Designing a minibinder for a Mytilus fibrinogen C-terminal domain-containing protein

The target is a fibrinogen C-terminal domain-containing protein from Mytilus.

Target sequence: MRFDLRSLVFENGTLGTQFGHDAMWYCKRLGNSPTCLSSYTAFTVQRRYDGTVDFYRFWDDYKTGFGNIAGEHWLGNDNLHVILRQRSYQVRFDFEDFAGNTSYAVYSTLYVGDESTNYKLNLTGYYGTAGNSMVSTGGISLTGTMFSTRDRDNDLGEKNCAIIKGGAWWYHSCSLANINGLYSEKDSNRAVHWKLWRGKTGLKKTMMMIKPKP

Starting binder sequence: NPKVERWIEYIRQIETPQDISNALFQFINRLHKNGLMSDEDYEKYLKMLKDGKLDTEAFFKAIRQ

This is the structural model for those sequences.
């Protein structure tokens, strides 16, 4: 069964497919060849659900990927770039709070540059129920920003946003989205959160998935 | 100042005039709050921006001095 971003929300309000994680490990073993990558329709870029994997990591870990492909993980910015340069992709975020409520955000266009650009983000075409925490108004638009980690400050703020937010992201000064933050149930600027949906209250689950455009 | 250069690169990627104006407004405020722009220049550039008379590249050249 092929992955459909819209259909997966329906069954239980969470993403129940693991298409991306098997493809990522298999294609990584084969050097991420274009033929291998084209055999799969979707990739899971990020997953949080229990806090067992530490996401407060350095640049090199975010570059290469970390965690457990069948569990909590970050795919790796290099792997993400290689996938995204092959064709046009859309991105979907799925969220669950600790009360069991769910929401989602979709961006119809996602691109991420290579390391020489500091993984510069291009993101447009929001729709969903969670609110547009990444390309929102007021001059905090993450499109056109670079990726930052606790040891690599590429943001537009006075202070290192990755340290302030306890994570890694395409920080501006800083961000309304923080899915790579600290796993915590408490309200915190450093928690895993999507501010336009639940403020700074920590989320139980996140999943970031990419799928080719039709 | 590396943050100043990052702001310049960020604004240069923006395609629509309204989004450029919004980003310039935030940049001017940030320069002023951080002590990188005098009160006199702050008022001057905000007025030029509101009047639609702030040339983005001329502004970048001026603040790099």
């Amino acid at each position: 069964m092929r992955f459909d971003l819209r259909s997966l929300v329906f069954e239980n309000g969470t993403l129940g497919t693991q298409f991306g994680h098997d493809a990522m490990w298999y294609c990584k073993r084969l050097g991420n060849s274009p033929t291998c990558l084209s055999s799969y329709t979707a990739f899971t870029v990020q997953r949080r659900y229990d806090g067992t994997v530490d996401f407060y990591r350095f640049w090199d870990d975010y570059k290469t990927g970390f965690g457990n492909i069948a569990g909590e993980h970050w795919l790796g910015n290099d792997n993400l770039h290689v996938i995204l340069r092959q064709r046009s992709y859309q991105v979907r975020f799925d969220f669950e709070d600790f009360a069991g409520n769910t929401s989602y955000a979709v961006y119809s266009t996602l691109y991420v540059g290579d390391e020489s650009t500091n993984y510069k983000l291009n993101l447009t075409g929001y729709y969903g129920t969670a609110g547009n925490s990444m390309v929102s108004t007021g001059g905090i638009s993450l499109t056109g920003t670079m990726f930052s980690t606790r040891d690599r400050d590429n943001d537009l703020g006075e202070k290192n946003c990755a340290i302030i937010k306890g994570g890694a992201w395409w920080y501006h000064s800083c961000s309304l989205a923080n899915i790579n933050g600290l796993y915590s149930e408490k309200d915190s600027n450093r928690a895993v959160h999507w501010k336009l949906w639940r403020g700074k209250t920590g989320l139980k689950k996140t999943m970031m998935m990419i799928k080719p455009k039709p | 100042n590396p943050k100043v250069e990052r702001w310049i690169e960020y604004i240069r990627q923006i395609e629509t005039p309204q989004d450029i104006s919004n980003a310039l407004f935030q940049f001017i405020n940030r320069l002023h709050k951080n002590g990188l722009m005098s009160d006199e220049d702050y008022e001057k550039y905000l007025k030029m921006l509101k009047d639609g008379k702030l040339d983005t590249e001329a502004f970048f050249k001026a603040i790099r001095q």

Every structure and every verdict on binding here comes from computation, not experiment.

Problem. The first trial makes the edit Q26S in helix 2 of the binder, where the glutamine rests against target G139. What does a shorter polar side chain do?

Solution. The variant performs about as well as the start, which remains the working design. Serine only grazes target G138 and G139, while binder E9 gains a salt bridge to target K120. The glutamine's packing seems to count for little.

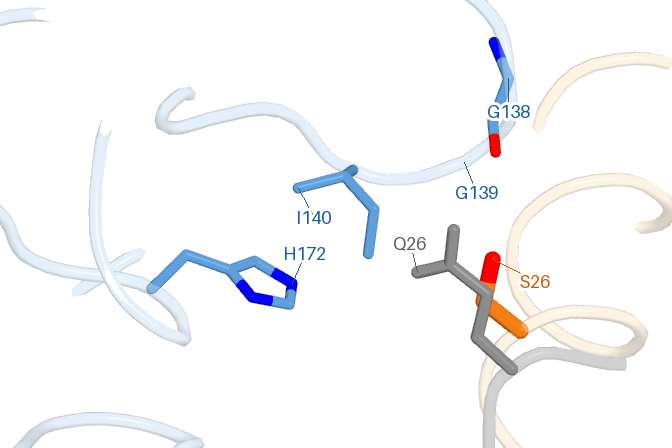
Q26S, with the old side chain in gray, the new one in orange, and target G138, G139, I140 and H172 in blue. These views use one predicted model apiece and draw its polar contacts as dashes; the discussion ignores those that don't recur across predictions.

Problem. Binder I14 sits in a loop and has no lasting contact with the target. How does I14R fare?

Solution. It outperforms the working design by a wide margin in silico and is carried forward. The arginine hydrogen-bonds to the backbone of target T143. Its length and polar tip probably let it reach a partner that isoleucine, with no side-chain donor, cannot use.

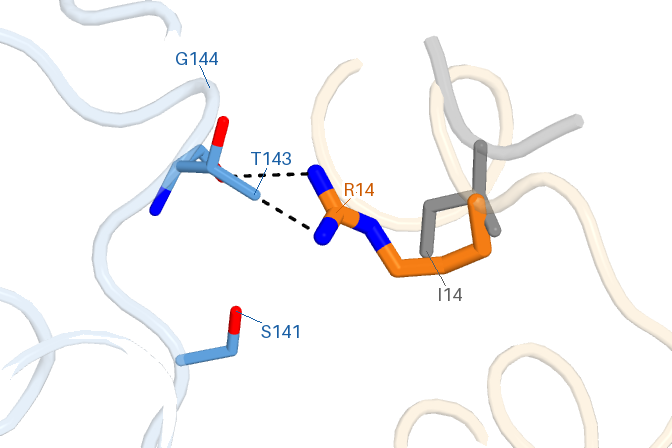
I14R beside target S141, T143 and G144.

Problem. In helix 2, binder N22 hydrogen-bonds to the backbone of target G139. What follows from N22D, which keeps the shape but adds a negative charge?

Solution. The variant underperforms in silico, so asparagine stays. Aspartate makes no stable target contact, though binder E9 pairs with target K120. Trading an amide for a carboxylate likely leaves a group that prefers water to this stretch of backbone.

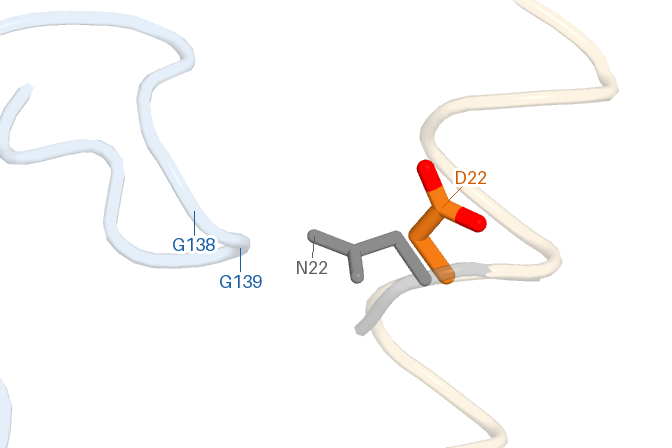
N22D next to target G138 and G139.

Problem. Binder K3, in helix 1, forms salt bridges with target D153 and D155, hydrogen-bonds to the backbone of D155 and G157, and lies against G157. What happens with K3E?

Solution. It underperforms severely in silico and is dropped. The binder can no longer be placed reliably on the target, so there are no new contacts to read. The likely cause is charge reversal, which turns attraction to the target's aspartates into repulsion.

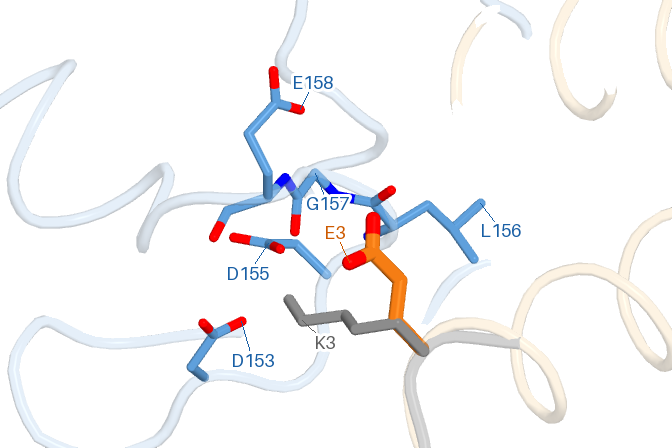
K3E laid onto the earlier design's pose, near target D153, D155 and G157.

Problem. Binder Q13, in helix 1, only brushes target K120 and G144. Does Q13D change the picture?

Solution. The result is about level, and the working design keeps glutamine. The aspartate and binder E9 both form salt bridges with target K120, while binder R6 loses its packing against target M146. Gains and losses may cancel, or these charge pairs may simply be worth little.

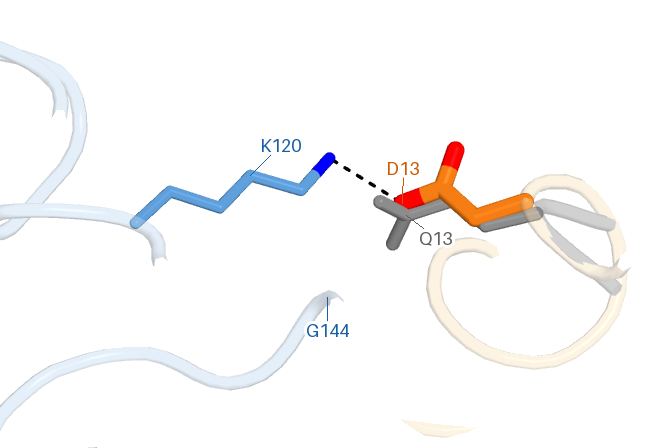
Q13D with target K120 and G144.

Problem. Binder W7, in helix 1, lies against target L156 and H172 and hydrogen-bonds to the L156 backbone. How does W7I compare?

Solution. Isoleucine underperforms in silico and is not kept. It still touches target L156 but loses H172 and the hydrogen bond. Binder K3 also loses its bond to the target D155 backbone, and binder R30 shifts from target S173 to L156 and G157. Tryptophan probably suits this spot by combining a broad ring with an NH donor.

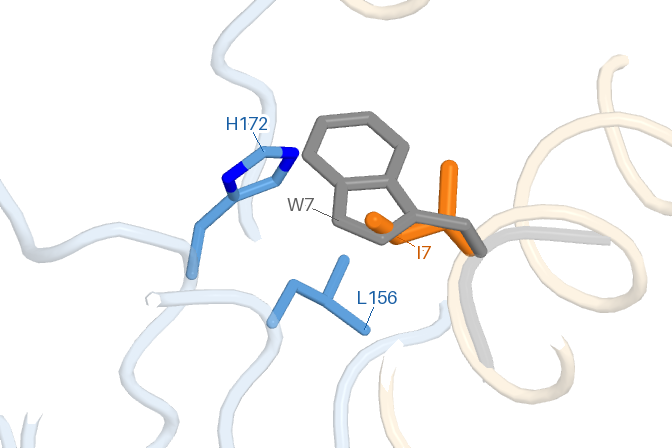
W7I against target L156 and H172.

Problem. K3Y puts an aromatic ring where the binder's lysine engages target D153, D155 and G157. What is the effect?

Solution. This variant underperforms in silico, and lysine remains. Tyrosine leans on target G157 without the salt bridges or backbone hydrogen bonds, and binder R6 lets go of target D153. New contacts from binder E9 to target K120 and binder Q13 to target G144 apparently cannot replace a positive charge at the acidic loop.

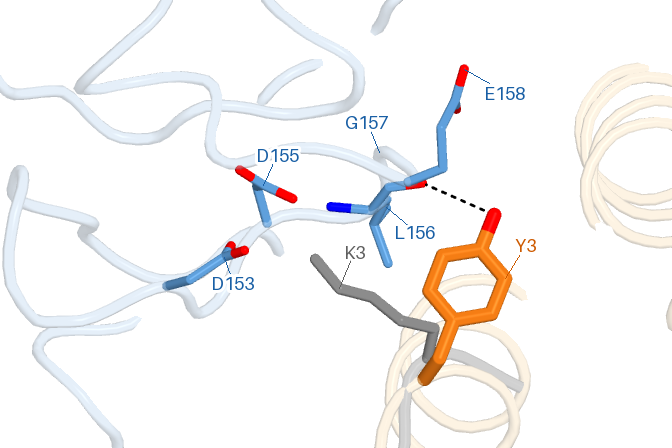
K3Y beside target D153, D155 and G157.

Problem. Binder Y10, in helix 1, hydrogen-bonds to the backbone of target S141 and nestles against T145, L156 and H172. Where does Y10L leave the design?

Solution. It underperforms by a large margin in silico, with no trustworthy bound arrangement, and is set aside. Leucine is hydrophobic but lacks both the flat ring and the hydroxyl. Either loss could matter, and this trial does not separate them.

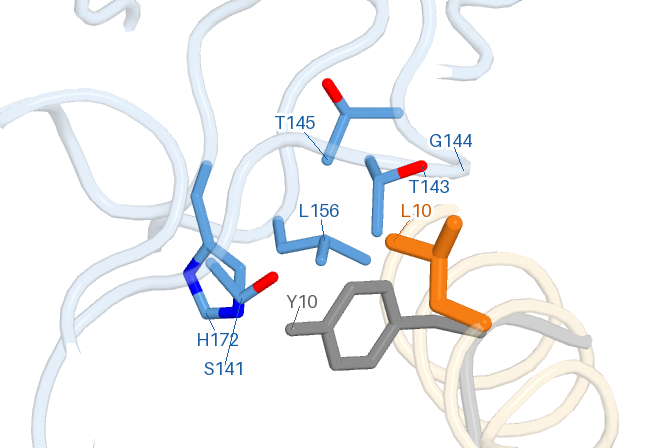
Y10L laid onto the earlier design's pose, among target S141, T145, L156 and H172.

Problem. N22Y replaces the binder asparagine that bonds to the target G139 backbone with a much larger residue. How is the extra bulk received?

Solution. Performance is essentially unchanged, and the edit is not adopted. Tyrosine hydrogen-bonds to the backbone of target G138 and lies across G138 and G139, while binder R30 gains packing against target E158. One way of touching these glycines seems as good as the other.

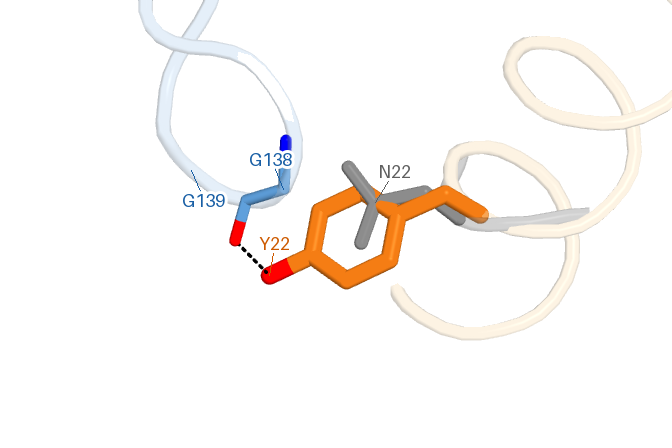
N22Y alongside target G138 and G139.

Problem. In the working design, binder Q26 hydrogen-bonds to the backbone of target G139. What does Q26H bring?

Solution. The two designs are roughly tied, so glutamine stays. Histidine gives up the hydrogen bond and settles against target I140. Together with the serine result, this suggests a tolerant position.

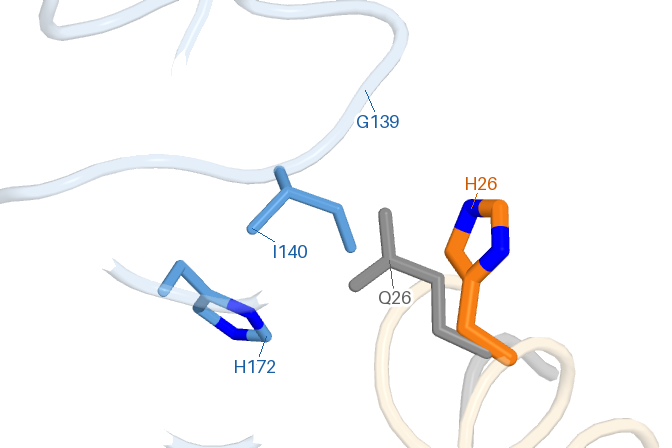
Q26H near target G139, I140 and H172.

Problem. K3I places a branched hydrocarbon at the binder position that contacts target D153, D155 and G157. How does it rank?

Solution. It underperforms in silico and is discarded. Isoleucine touches target E158 instead, and binder R6 loses its salt bridge to target D153, although binder E9 and Q13 pick up target K120 and G144, respectively. Both neutral replacements cost less than glutamate does, which fits charge being the main issue.

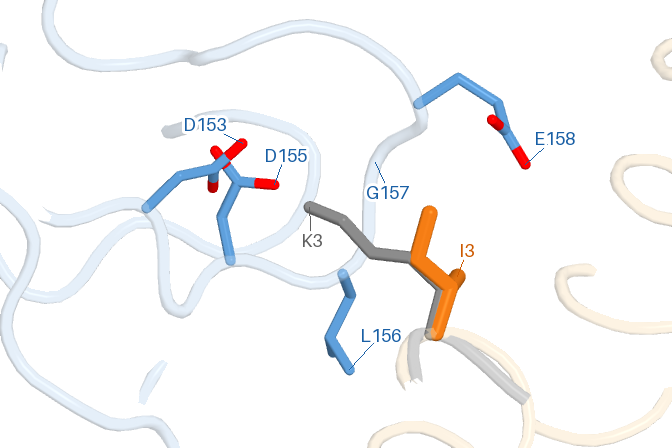
K3I with target D153, D155, G157 and E158.

Problem. Binder R30, in helix 2, forms a salt bridge with target E158 and hydrogen-bonds to the side chain and backbone of target S173. What comes of R30F?

Solution. The variant strongly outperforms in silico and becomes the working design. Phenylalanine only skims target L156, G157 and E158, the arginine's polar contacts disappear, and binder K3 loses its bond to the target D155 backbone. These contacts do not explain the gain. One possibility is that arginine pays more to shed water here than its bonds return.

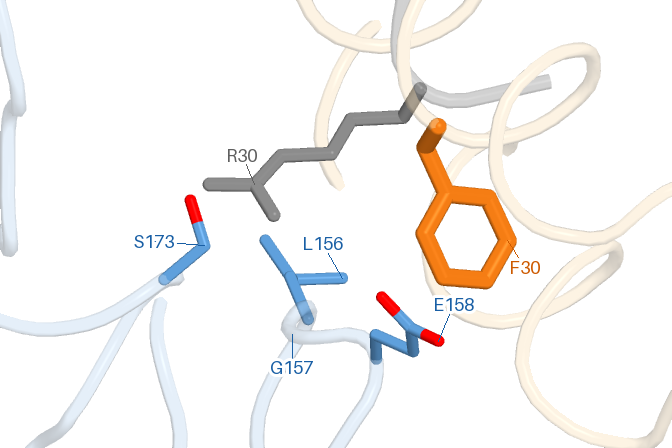
R30F beside target L156, G157, E158 and S173.

Problem. Binder R14 reaches from its loop to hydrogen-bond with the backbone of target T143. Asparagine can also donate hydrogen bonds, so how does R14N do?

Solution. It underperforms in silico, and arginine is retained. Asparagine has no persistent target contact, and a new salt bridge from binder E9 to target K120 does not make up the difference. Polarity alone seems insufficient without the reach.

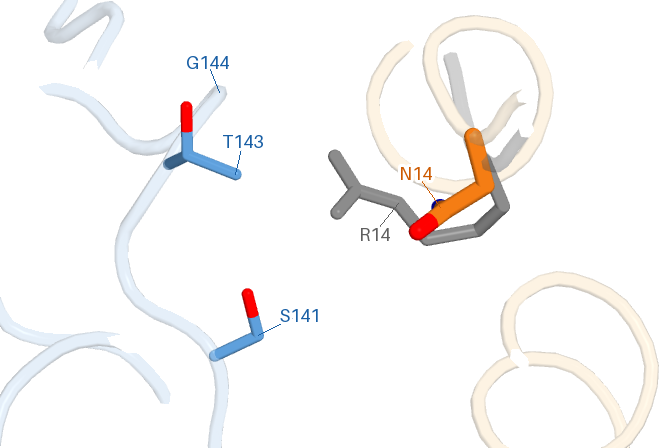
R14N near target S141, T143 and G144.

Problem. Binder N22 now rests on target G138 as well as bonding to the G139 backbone. What does N22R do?

Solution. It makes no clear difference, and the working design stands. Arginine lies against target G139 without the hydrogen bond. That bond therefore looks dispensable, and the earlier aspartate more likely suffers from its negative charge or from losing contact altogether.

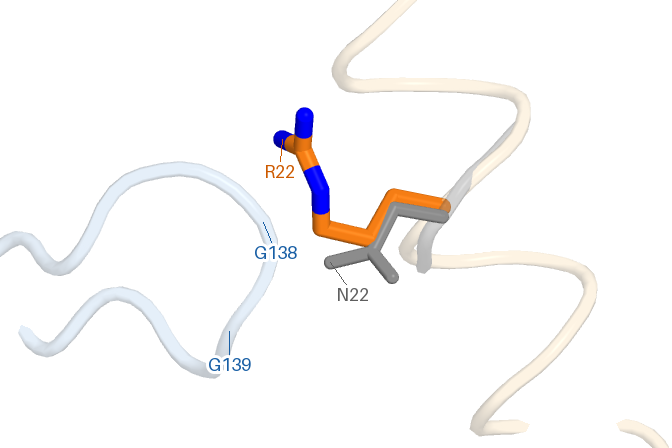
N22R next to target G138 and G139.

Problem. Binder N34, in helix 2, sits against target E158. How does the design respond to N34I?

Solution. Isoleucine outperforms asparagine in silico, and the edit joins the working design. It touches the same target residue, E158, so no new contact accounts for the gain. A nonpolar side chain may fit better against the glutamate's carbon stem, or isoleucine may support the helix better.

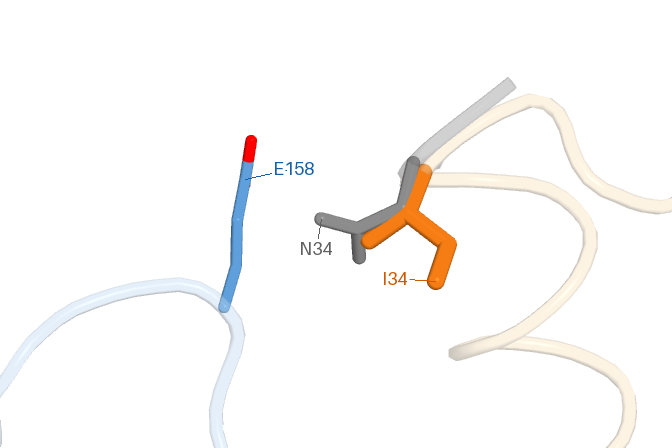
N34I against target E158.

Problem. Binder K33, also in helix 2, lies along target E158 and forms a salt bridge with it. What is the result of K33T?

Solution. The variant runs about even with the working design, which keeps lysine. Threonine makes only glancing contact with target E158. The salt bridge apparently adds little, as often happens when water competes for both partners.

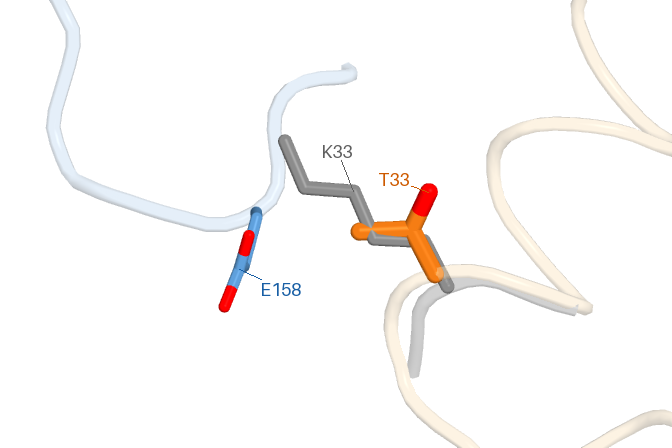
K33T beside target E158.

Problem. With F30 and I34 in the binder, its K3 forms salt bridges with target D153 and D155 and hydrogen-bonds to the G157 backbone. How does K3E fare in this setting?

Solution. Again it underperforms heavily in silico and is rejected, with no dependable placement on the target. The gains in helix 2 seem unable to offset a negative charge facing the target's aspartates.

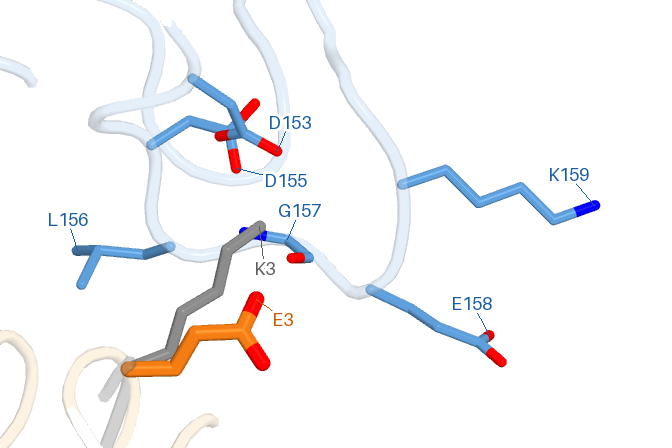
K3E laid onto the earlier design's pose, near target D153, D155, G157 and K159.

The best design overall carries I14R, R30F and N34I. It far outperforms the start in silico, and its interface is predicted with confidence.

Final binder sequence: NPKVERWIEYIRQRETPQDISNALFQFINFLHKIGLMSDEDYEKYLKMLKDGKLDTEAFFKAIRQ

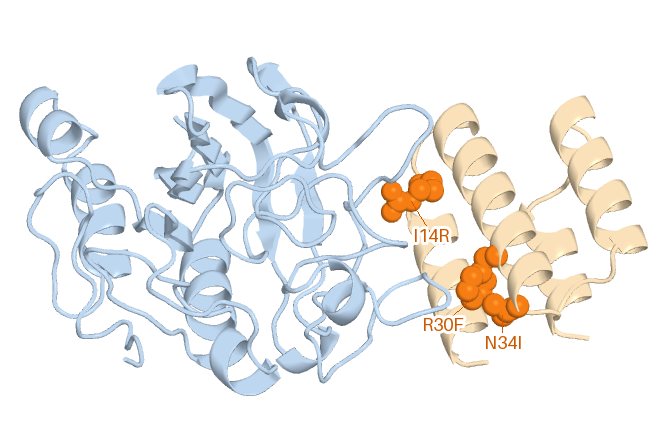
The whole final complex, with the target in pale blue, the binder in pale orange, and the side chains changed by I14R, R30F and N34I as orange spheres.

The predictions favor a binder that holds this target's loops through helix 1. Binder position 3 calls for a positive charge facing target D153 and D155. Positions 7 and 10 do best with tryptophan and tyrosine, aromatic residues that cover target L156 and H172 while hydrogen-bonding to backbone. Binder R6 also contacts target M146 and N154 through L156, though no trial tests it. In the binder's loop, position 14 favors a long donor, arginine, that reaches target T143.

In helix 2, the predictions prefer nonpolar side chains at positions 30 and 34, with phenylalanine by target G157 and isoleucine by target E158. Binder positions 22, 26 and 33 are more forgiving. The things to avoid are a neutral or, above all, acidic residue at 3, smaller aliphatic residues at 7 and 10, a short side chain at 14, and aspartate at 22. Salt bridges are best judged by location: those from binder K3 appear central to predicted binding, while those to target K120 and E158 show no clear benefit.